Designing a minibinder against a type III secretion protein

The target is a type III secretion protein from Enterobacterales.

Target sequence: MKLPDSLAALESVHVVKMRSDRLILDVAEQRAWCSCFPQGVCIAMDTGLTVSDVDWLQRVCLWFASVPTCVNDSLLVESERLFLLRLNRTTFSTQEWEASLSKQQDIADWLIRFGEKSGLLLHPHSGA

Starting binder sequence: MEKYLFPLGGEVLIEVDAEEVSSAEDLAEKVKEKAKEEGYTIEFLYVEKVVIDDKKNYVFIGNVEKDGEKQLFLFVKVKSKLLN

Backbone model:
């Protein structure tokens, strides 16, 4: 699996390693991974949030559903970590990739802040 | 033209034509059937249609298993423009 050339051209994007059918990335020092599909390129950003409670996840999901800029976005819990997934066009230019990744990071920040406001931030990402 | 896209574990993308969906439960069943074809078993814990700012959203929370490995996932779907 190989990154689209337009995505690989960004200086903020570094491939860390390949695992299974995904590429592990650092995007502006934020851990992520990439999966490529015929329908688009999925970027999954590690939010640093740990999910321990389905009721909490339900409230986060309802808030996330209310955000109008989250078209083609979804959430995934894997190994108790919350990832923000975004599907991107395979034909994005480098500028479109930069804008999309920046927005994805902004949305991840909103998820963290939502958890703090509602008292749901239980296991912040420590950076370790 | 409109499609719902379900990224399962980030490694499989399930596609359902929006015009074929009559309810949140119908979409959930279609996703389960298509996921099974890819070797995934889904147990939905929560399925709801939510209307926010005149936009229809679907919220799904479920357990996904493949090869004994378990994940929780969420799908929030508004109309998608990632059509080829």
């Amino acid at each position: 699996m190989k990154l689209p050339d337009s995505l690989a051209a960004l200086e903020s994007v570094h491939v860390v390693k390949m695992r299974s059918d995904r590429l592990i990335l650092d995007v502006a020092e934020q851990r992520a991974w990439c999966s490529c599909f015929p329908q688009g390129v999925c970027i999954a950003m590690d939010t640093g949030l740990t999910v321990s409670d389905v009721d909490w996840l339900q409230r986060v999901c309802l808030w996330f559903a209310s955000v109008p800029t989250c078209v083609n976005d979804s959430l995934l819990v894997e190994s108790e970590r919350l990832f923000l997934l975004r599907l991107n066009r395979t034909t994005f230019s480098t500028q479109e990739w930069e804008a999309s990744l920046s927005k994805q990071q902004d949305i991840a920040d909103w998820l963290i802040r939502f958890g703090e406001k509602s008292g749901l931030l239980l296991h912040p990402h420590s950076g370790a | 033209m409109e499609k719902y896209l379900f990224p399962l574990g980030g490694e499989v993308l399930i596609e359902v034509d929006a015009e074929e969906v009559s309810s949140a439960e119908d979409l959930a069943e279609k996703v389960k059937e298509k996921a099974k074809e890819e070797g995934y078993t889904i147990e939905f814990l929560y399925v709801e249609k939510v209307v926010i700012d005149d936009k229809k959203n679907y919220v799904f929370i479920g357990n996904v298993e493949k090869d004994g490995e378990k994940q929780l996932f969420l799908f929030v779907k508004v109309k998608s423009k990632l059509l080829n």

All structures and binding effects described here come from computed predictions, and none has been measured.

1. What happens when the starting binder takes the mutations L13E and N57E? Predicted affinity is far lower, so the starting design remains the incumbent, the best design so far. There, binder Leu13 rests against target Phe37, Gln39 and Leu87, while binder Asn57 hydrogen-bonds to the backbone of target Ala65. The variant cannot be placed reliably on the target. A charge beside hydrophobic side chains is plausibly costly, as is losing asparagine's hydrogen-bond donor, but the effects are not separated.

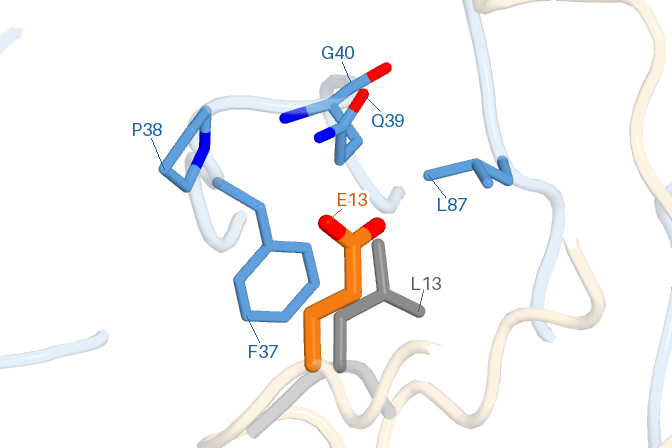
L13E beside target Phe37, Gln39 and Leu87, with the old side chain gray, the new one orange and the target's residues blue. The close-ups each come from a single predicted structure, whose polar contacts are dashed; the discussion ignores those that don't recur across predictions.

2. How does the binder fare with P7G, K77A, K81R and L82P? It has much lower predicted affinity and no dependable modelled complex. In the incumbent, binder Pro7 lies against target Leu85, and binder Leu82 against target Leu87, Asn88 and Arg89; neither lysine makes a lasting contact. Glycine removes nonpolar surface and proline constrains the loop at position 82, so either could contribute.

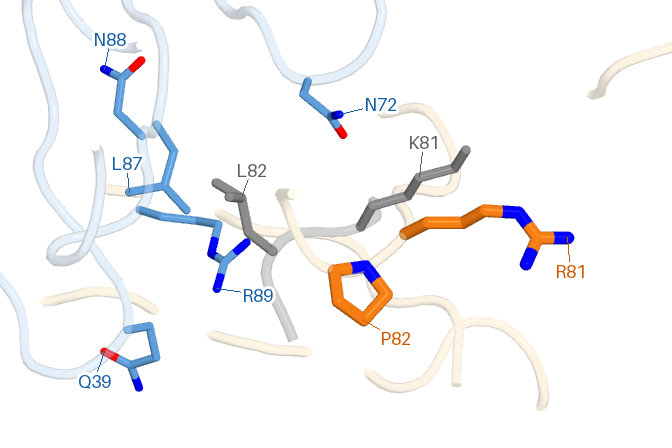
L82P and K81R with target Asn72, Leu87, Asn88 and Arg89.

3. What do V12A, Y46L, L74W and K79R do together? Predicted affinity is higher, and this variant becomes the incumbent. The mutated side chains explain little. Binder Leu74 lay against target Cys61 and Leu75 and paired with the latter's backbone, whereas Trp74 only grazes Leu75. Binder position 46 trades packing against target Gln58 for a faint contact with Leu62, and binder Ala12 and Arg79 hardly reach the target. The unchanged binder Lys77, however, now meets target Ala65 and hydrogen-bonds to the backbones of Ala65 and Val67. Its strand may have settled differently, though no single mutation can take the credit.

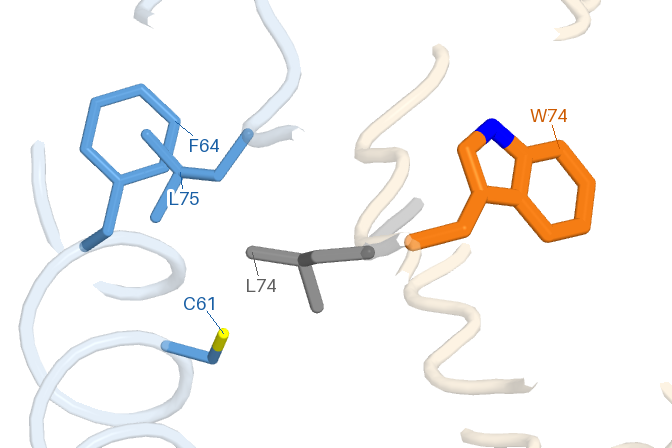
L74W with target Cys61, Phe64 and Leu75.

4. What is the effect of A12E, L13R, I61V and L83H? Predicted affinity is far lower than the incumbent's, and no trustworthy bound arrangement emerges. Binder Leu13 again gives way to a charge, this time positive, beside target Phe37 and Leu87. That is a likely cause, but shortening binder Ile61, which touches target Cys61, could also matter. Binder Ala12 and Leu83 had only marginal contacts to lose.

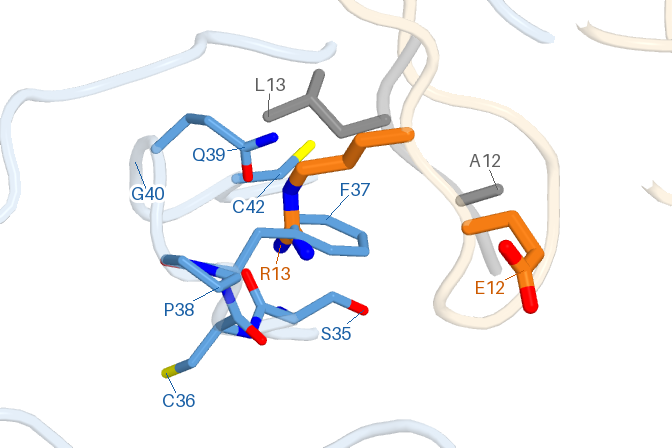
L13R and A12E, with the variant laid onto the earlier design's pose, near target Ser35, Phe37, Gln39 and Cys42.

5. Where do G9Y, L72D, L82F and L83I leave the design? Predicted affinity is about the same, so the incumbent stays. Binder Tyr9 reaches target Leu76 and Glu78, while binder Asp72 exchanges leucine's contact with target Leu76 for Val77 and a hydrogen bond to the Ser79 backbone. Binder Phe82 extends its contact beyond target Arg89 to Asn72, Leu87 and Asn88, but gives up the backbone bond to Arg89. Binder Ile83 gains a backbone bond to target Asn72, and binder Glu11 a salt bridge with target Arg22. Added contacts alone evidently do not ensure a predicted gain.

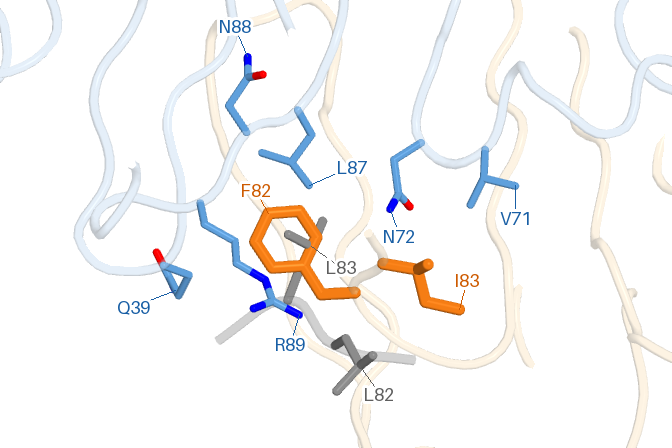
L82F and L83I with target Asn72, Leu87, Asn88 and Arg89.

6. What follows from I61T, K77Y, L82T and L83T? The variant's predicted affinity is much lower, and it is set aside. Binder Tyr77 keeps lysine's hydrogen bond to the backbone of target Ala65 but loses the one to Val67. The threonines at binder positions 82 and 83 lose touch with target Arg89, although binder Thr61 still meets target Cys61. Lysine's flexible chain and ammonium group may serve a cluster of backbone carbonyls better than a rigid phenol does, but the loop mutations could be equally responsible.

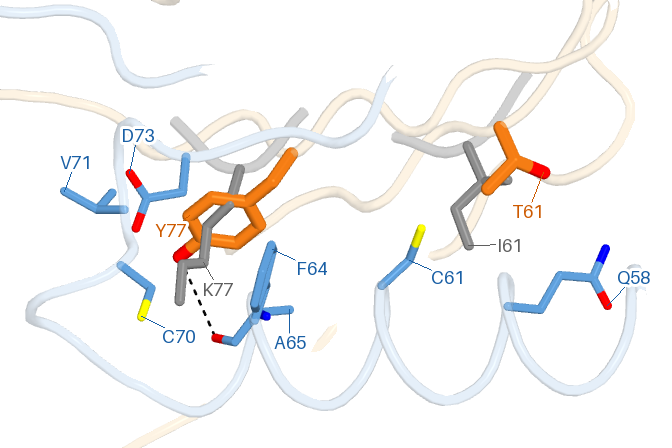
K77Y and I61T with target Cys61, Phe64, Ala65 and Val71.

7. What does L83F do alone? Predicted affinity is essentially unchanged, and the mutation is not kept. Binder Leu83 only brushed target Arg89, whereas the ring lies against target Asn72, Leu87, Asn88 and Arg89. Elsewhere, binder Trp74 reaches target Val54, but binder Lys77 loses its bond to the backbone of target Ala65. The gains and the loss may offset each other.

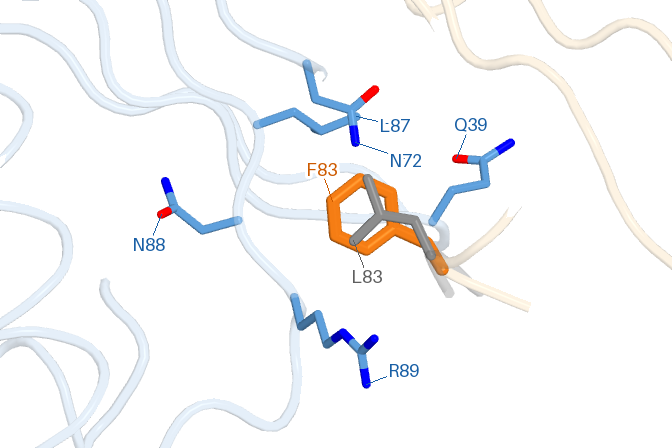
L83F with target Gln39, Asn72, Leu87, Asn88 and Arg89.

8. How does the single mutation L82R affect the design? It gives higher predicted affinity and joins the incumbent. Binder Arg82 retains the backbone hydrogen bond to target Arg89 but loses leucine's packing there, so the local contacts do not explain the gain. Farther away, binder Glu11 forms a salt bridge with target Arg22, binder Glu15 hydrogen-bonds to target Gln39, and binder Lys77 gains a bond to the backbone of target Thr69 while losing that to Ala65. The benefit may be indirect, arising from how the whole binder sits.

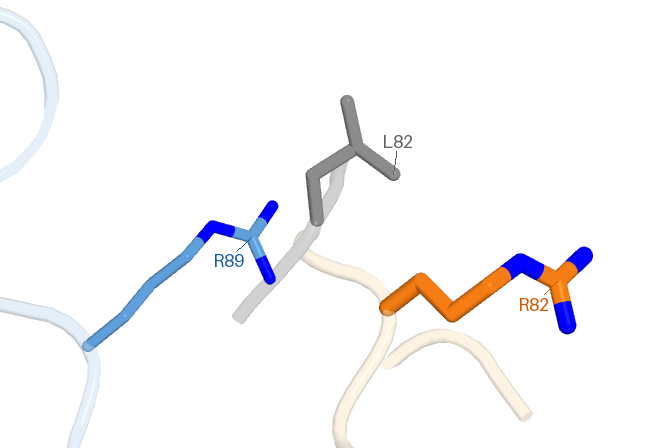
L82R with target Arg89.

9. What comes of pairing F75L with V78E? Predicted affinity is far lower, and the incumbent stands. Binder Phe75 lies against target Cys61, Phe64, Ala65 and Leu75 and pairs with the Leu75 backbone, as binder Leu74 did at the start. Leucine at binder position 75 keeps only target Phe64 and Ala65, and the backbone pairing passes to binder Trp74. The ring may therefore both fill this hydrophobic patch and hold the strand in register. Binder Glu78 makes no stable contact where valine skimmed target Asn72, and its share of the loss is unknown.

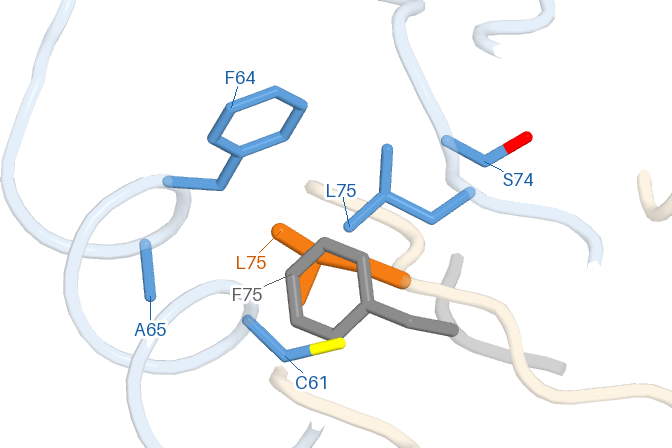
F75L with target Cys61, Phe64, Ala65 and Leu75.

10. What about N57M, V59A, F75W and L83A? This combination has much lower predicted affinity and is dropped. Binder Trp75 meets target Ser74 in place of phenylalanine's hydrophobic patch and backbone pairing, suggesting that the larger ring does not fit. The alanines remove the contacts of binder Val59 with target Ala65 and binder Leu83 with target Gln39, which may add to the loss. Binder Met57 does reach target Ala65, apparently without compensating.

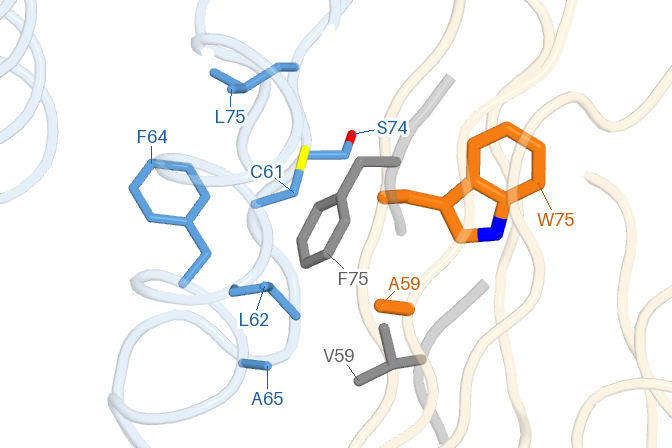
F75W and V59A with target Cys61, Phe64, Ala65, Ser74 and Leu75.

11. How does a variant with E15S and F75Y compare? Its predicted affinity is lower, so neither mutation is carried forward. Binder Tyr75 preserves phenylalanine's contacts and adds target Ser74, while the short binder Ser15 loses glutamate's hydrogen bond to target Gln39. The cost could come from that lost bond, from placing a hydroxyl in a largely nonpolar site, or from both.

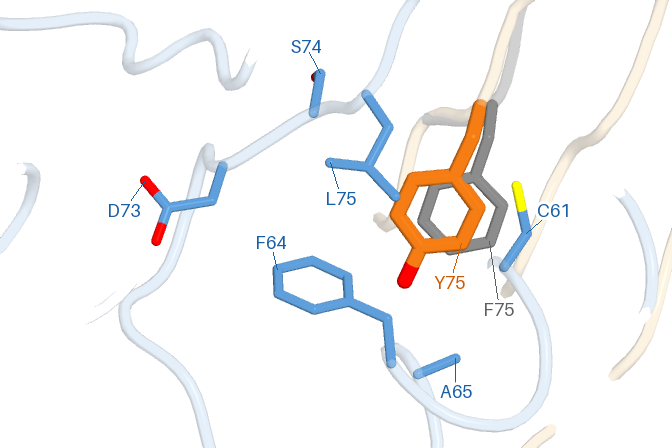
F75Y with target Cys61, Phe64, Ala65, Ser74 and Leu75.

12. What results from L72I, F73V, K77R and R82Q? Predicted affinity is lower, leaving the incumbent in place. Binder Phe73 sat against target Leu57, Cys61 and Val77 and paired with the Val77 backbone; valine only skims the surface. Binder Lys77 bonded to the backbones of target Phe64, Val67 and Thr69 and paired its own backbone with Asn72 and Asp73. Arginine keeps none of these bonds despite its matching charge. Binder Ile72 also sits more loosely, and binder Gln82 loses the bond to target Arg89. The strand seems to loosen as a whole, with no single cause isolated.

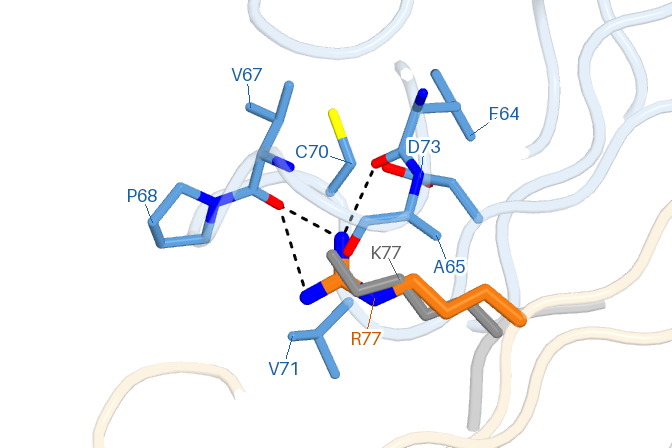
K77R with target Phe64, Val67, Cys70, Val71 and Asp73.

13. What changes with L5F and W74L? Predicted affinity is higher, and both mutations enter the incumbent. Binder Phe5 meets target Gln39 and Leu87 as leucine did, perhaps covering them more fully. The restored binder Leu74 has only light contact with target Leu75 and Leu76, so the tryptophan from variant 3 appears dispensable by now. Binder Pro7 gains contact with target Leu85, while binder Leu72 loses its packing and binder Gly9 its bond to target Arg22. These mixed changes do not reveal which mutation helps.

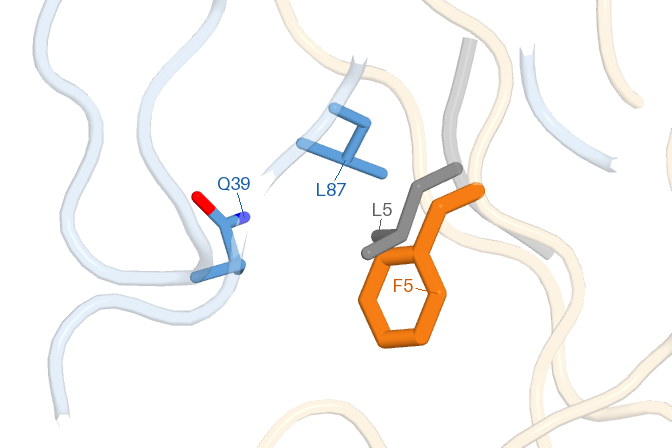
L5F with target Gln39 and Leu87.

14. How does the design respond to L13I and D53Y? Predicted affinity is far lower, and the variant is discarded. Binder Ile13 still touches target Phe37, Gln39 and Leu87, and binder Tyr53 meets target Pro68 more fully than aspartate did, so the local contacts offer little explanation. Elsewhere, binder Pro7 leaves target Leu85, and binder Lys77 and Arg79 lose hydrogen bonds to target Thr69 and Asn72, respectively. Isoleucine's different branching or tyrosine's bulk may shift the binder.

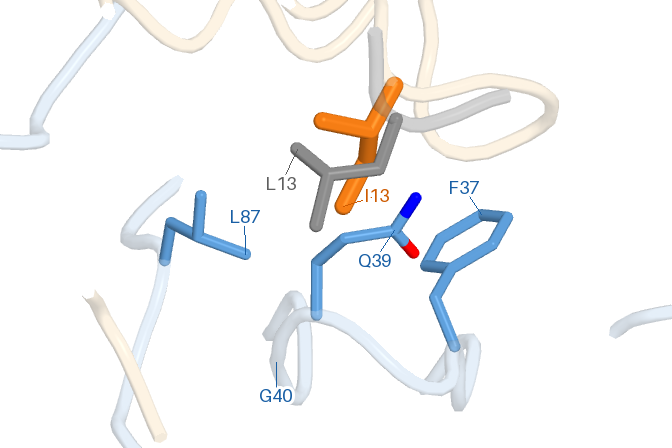
L13I with target Phe37, Gln39, Gly40 and Leu87.

15. What does L13F do by itself? It gives much lower predicted affinity, so leucine stays. Binder Leu13 fits against target Phe37, Gln39 and Leu87, but with phenylalanine there the complex cannot be modelled reliably. This variant isolates the position and suggests that hydrophobicity is not enough: the ring is probably too large or the wrong shape for the space.

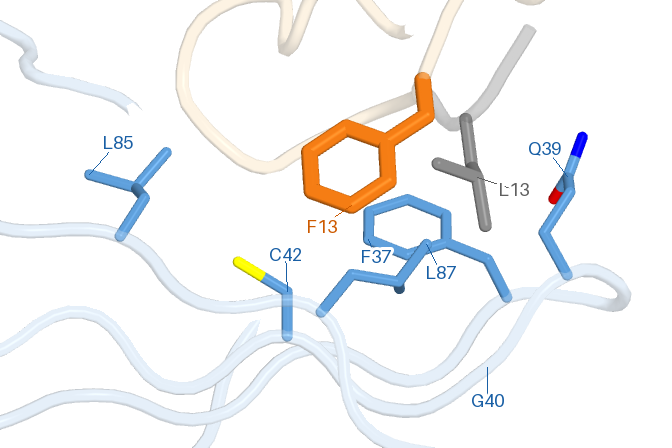
L13F with target Phe37, Gln39, Cys42, Leu85 and Leu87.

16. What happens with E11D, L13Y, F73L and F75L? Predicted affinity is far lower, no reliable placement is found, and the incumbent holds. Binder position 13 again receives a ring, which by analogy with L13F could be enough to explain the loss. The variant also shortens binder Glu11, the salt-bridge partner of target Arg22, and removes the binder rings that cover target Leu57, Cys61 and Phe64.

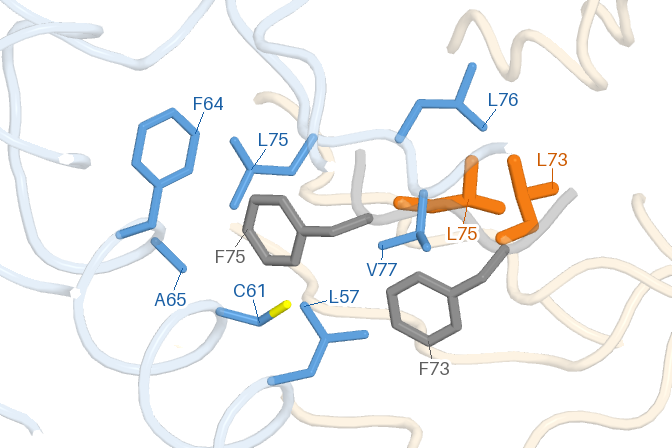
F75L and F73L with target Leu57, Cys61, Phe64, Leu75 and Val77.

The best design overall is variant 13, whose complex is confidently modelled and whose predicted affinity is far higher than the starting design's. It carries L5F, V12A, Y46L, K79R and L82R.

Final binder sequence: MEKYFFPLGGEALIEVDAEEVSSAEDLAEKVKEKAKEEGYTIEFLLVEKVVIDDKKNYVFIGNVEKDGEKQLFLFVKVRSKRLN

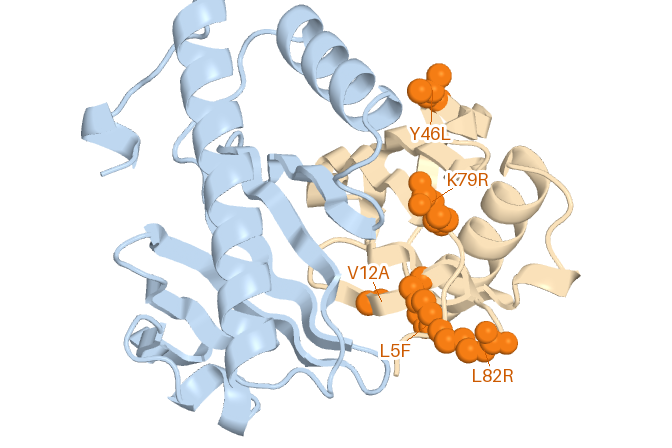
The whole final complex, with the target pale blue, the binder pale orange and the side chains that differ from the start as orange spheres.

For this target, the predictions favor a binder strand that pairs with the backbone of target Val77, Leu75 and Asn72. On that strand, binder Phe73 and Phe75 cover the hydrophobic surface around target Leu57, Cys61, Phe64 and Ala65, while binder Lys77 donates hydrogen bonds to the backbone where the target's helix runs into a loop. Every variant that replaces one of these residues has lower predicted affinity, although each also carries other mutations.

At the patch formed by target Phe37, Gln39 and Leu87, the predictions favor leucine at binder position 13, with phenylalanine accepted at position 5. Binder Glu11 and Glu15 supply polar links to target Arg22 and Gln39. Arginine is favored over leucine at binder position 82, though it is not among the final design's main contacts.

The predictions argue against an aromatic ring at binder position 13 and, less directly, against a charge there, against resizing the rings at positions 73 and 75, and against replacing Lys77. They show no clear reward for extra hydrophobic bulk at binder positions 82 and 83.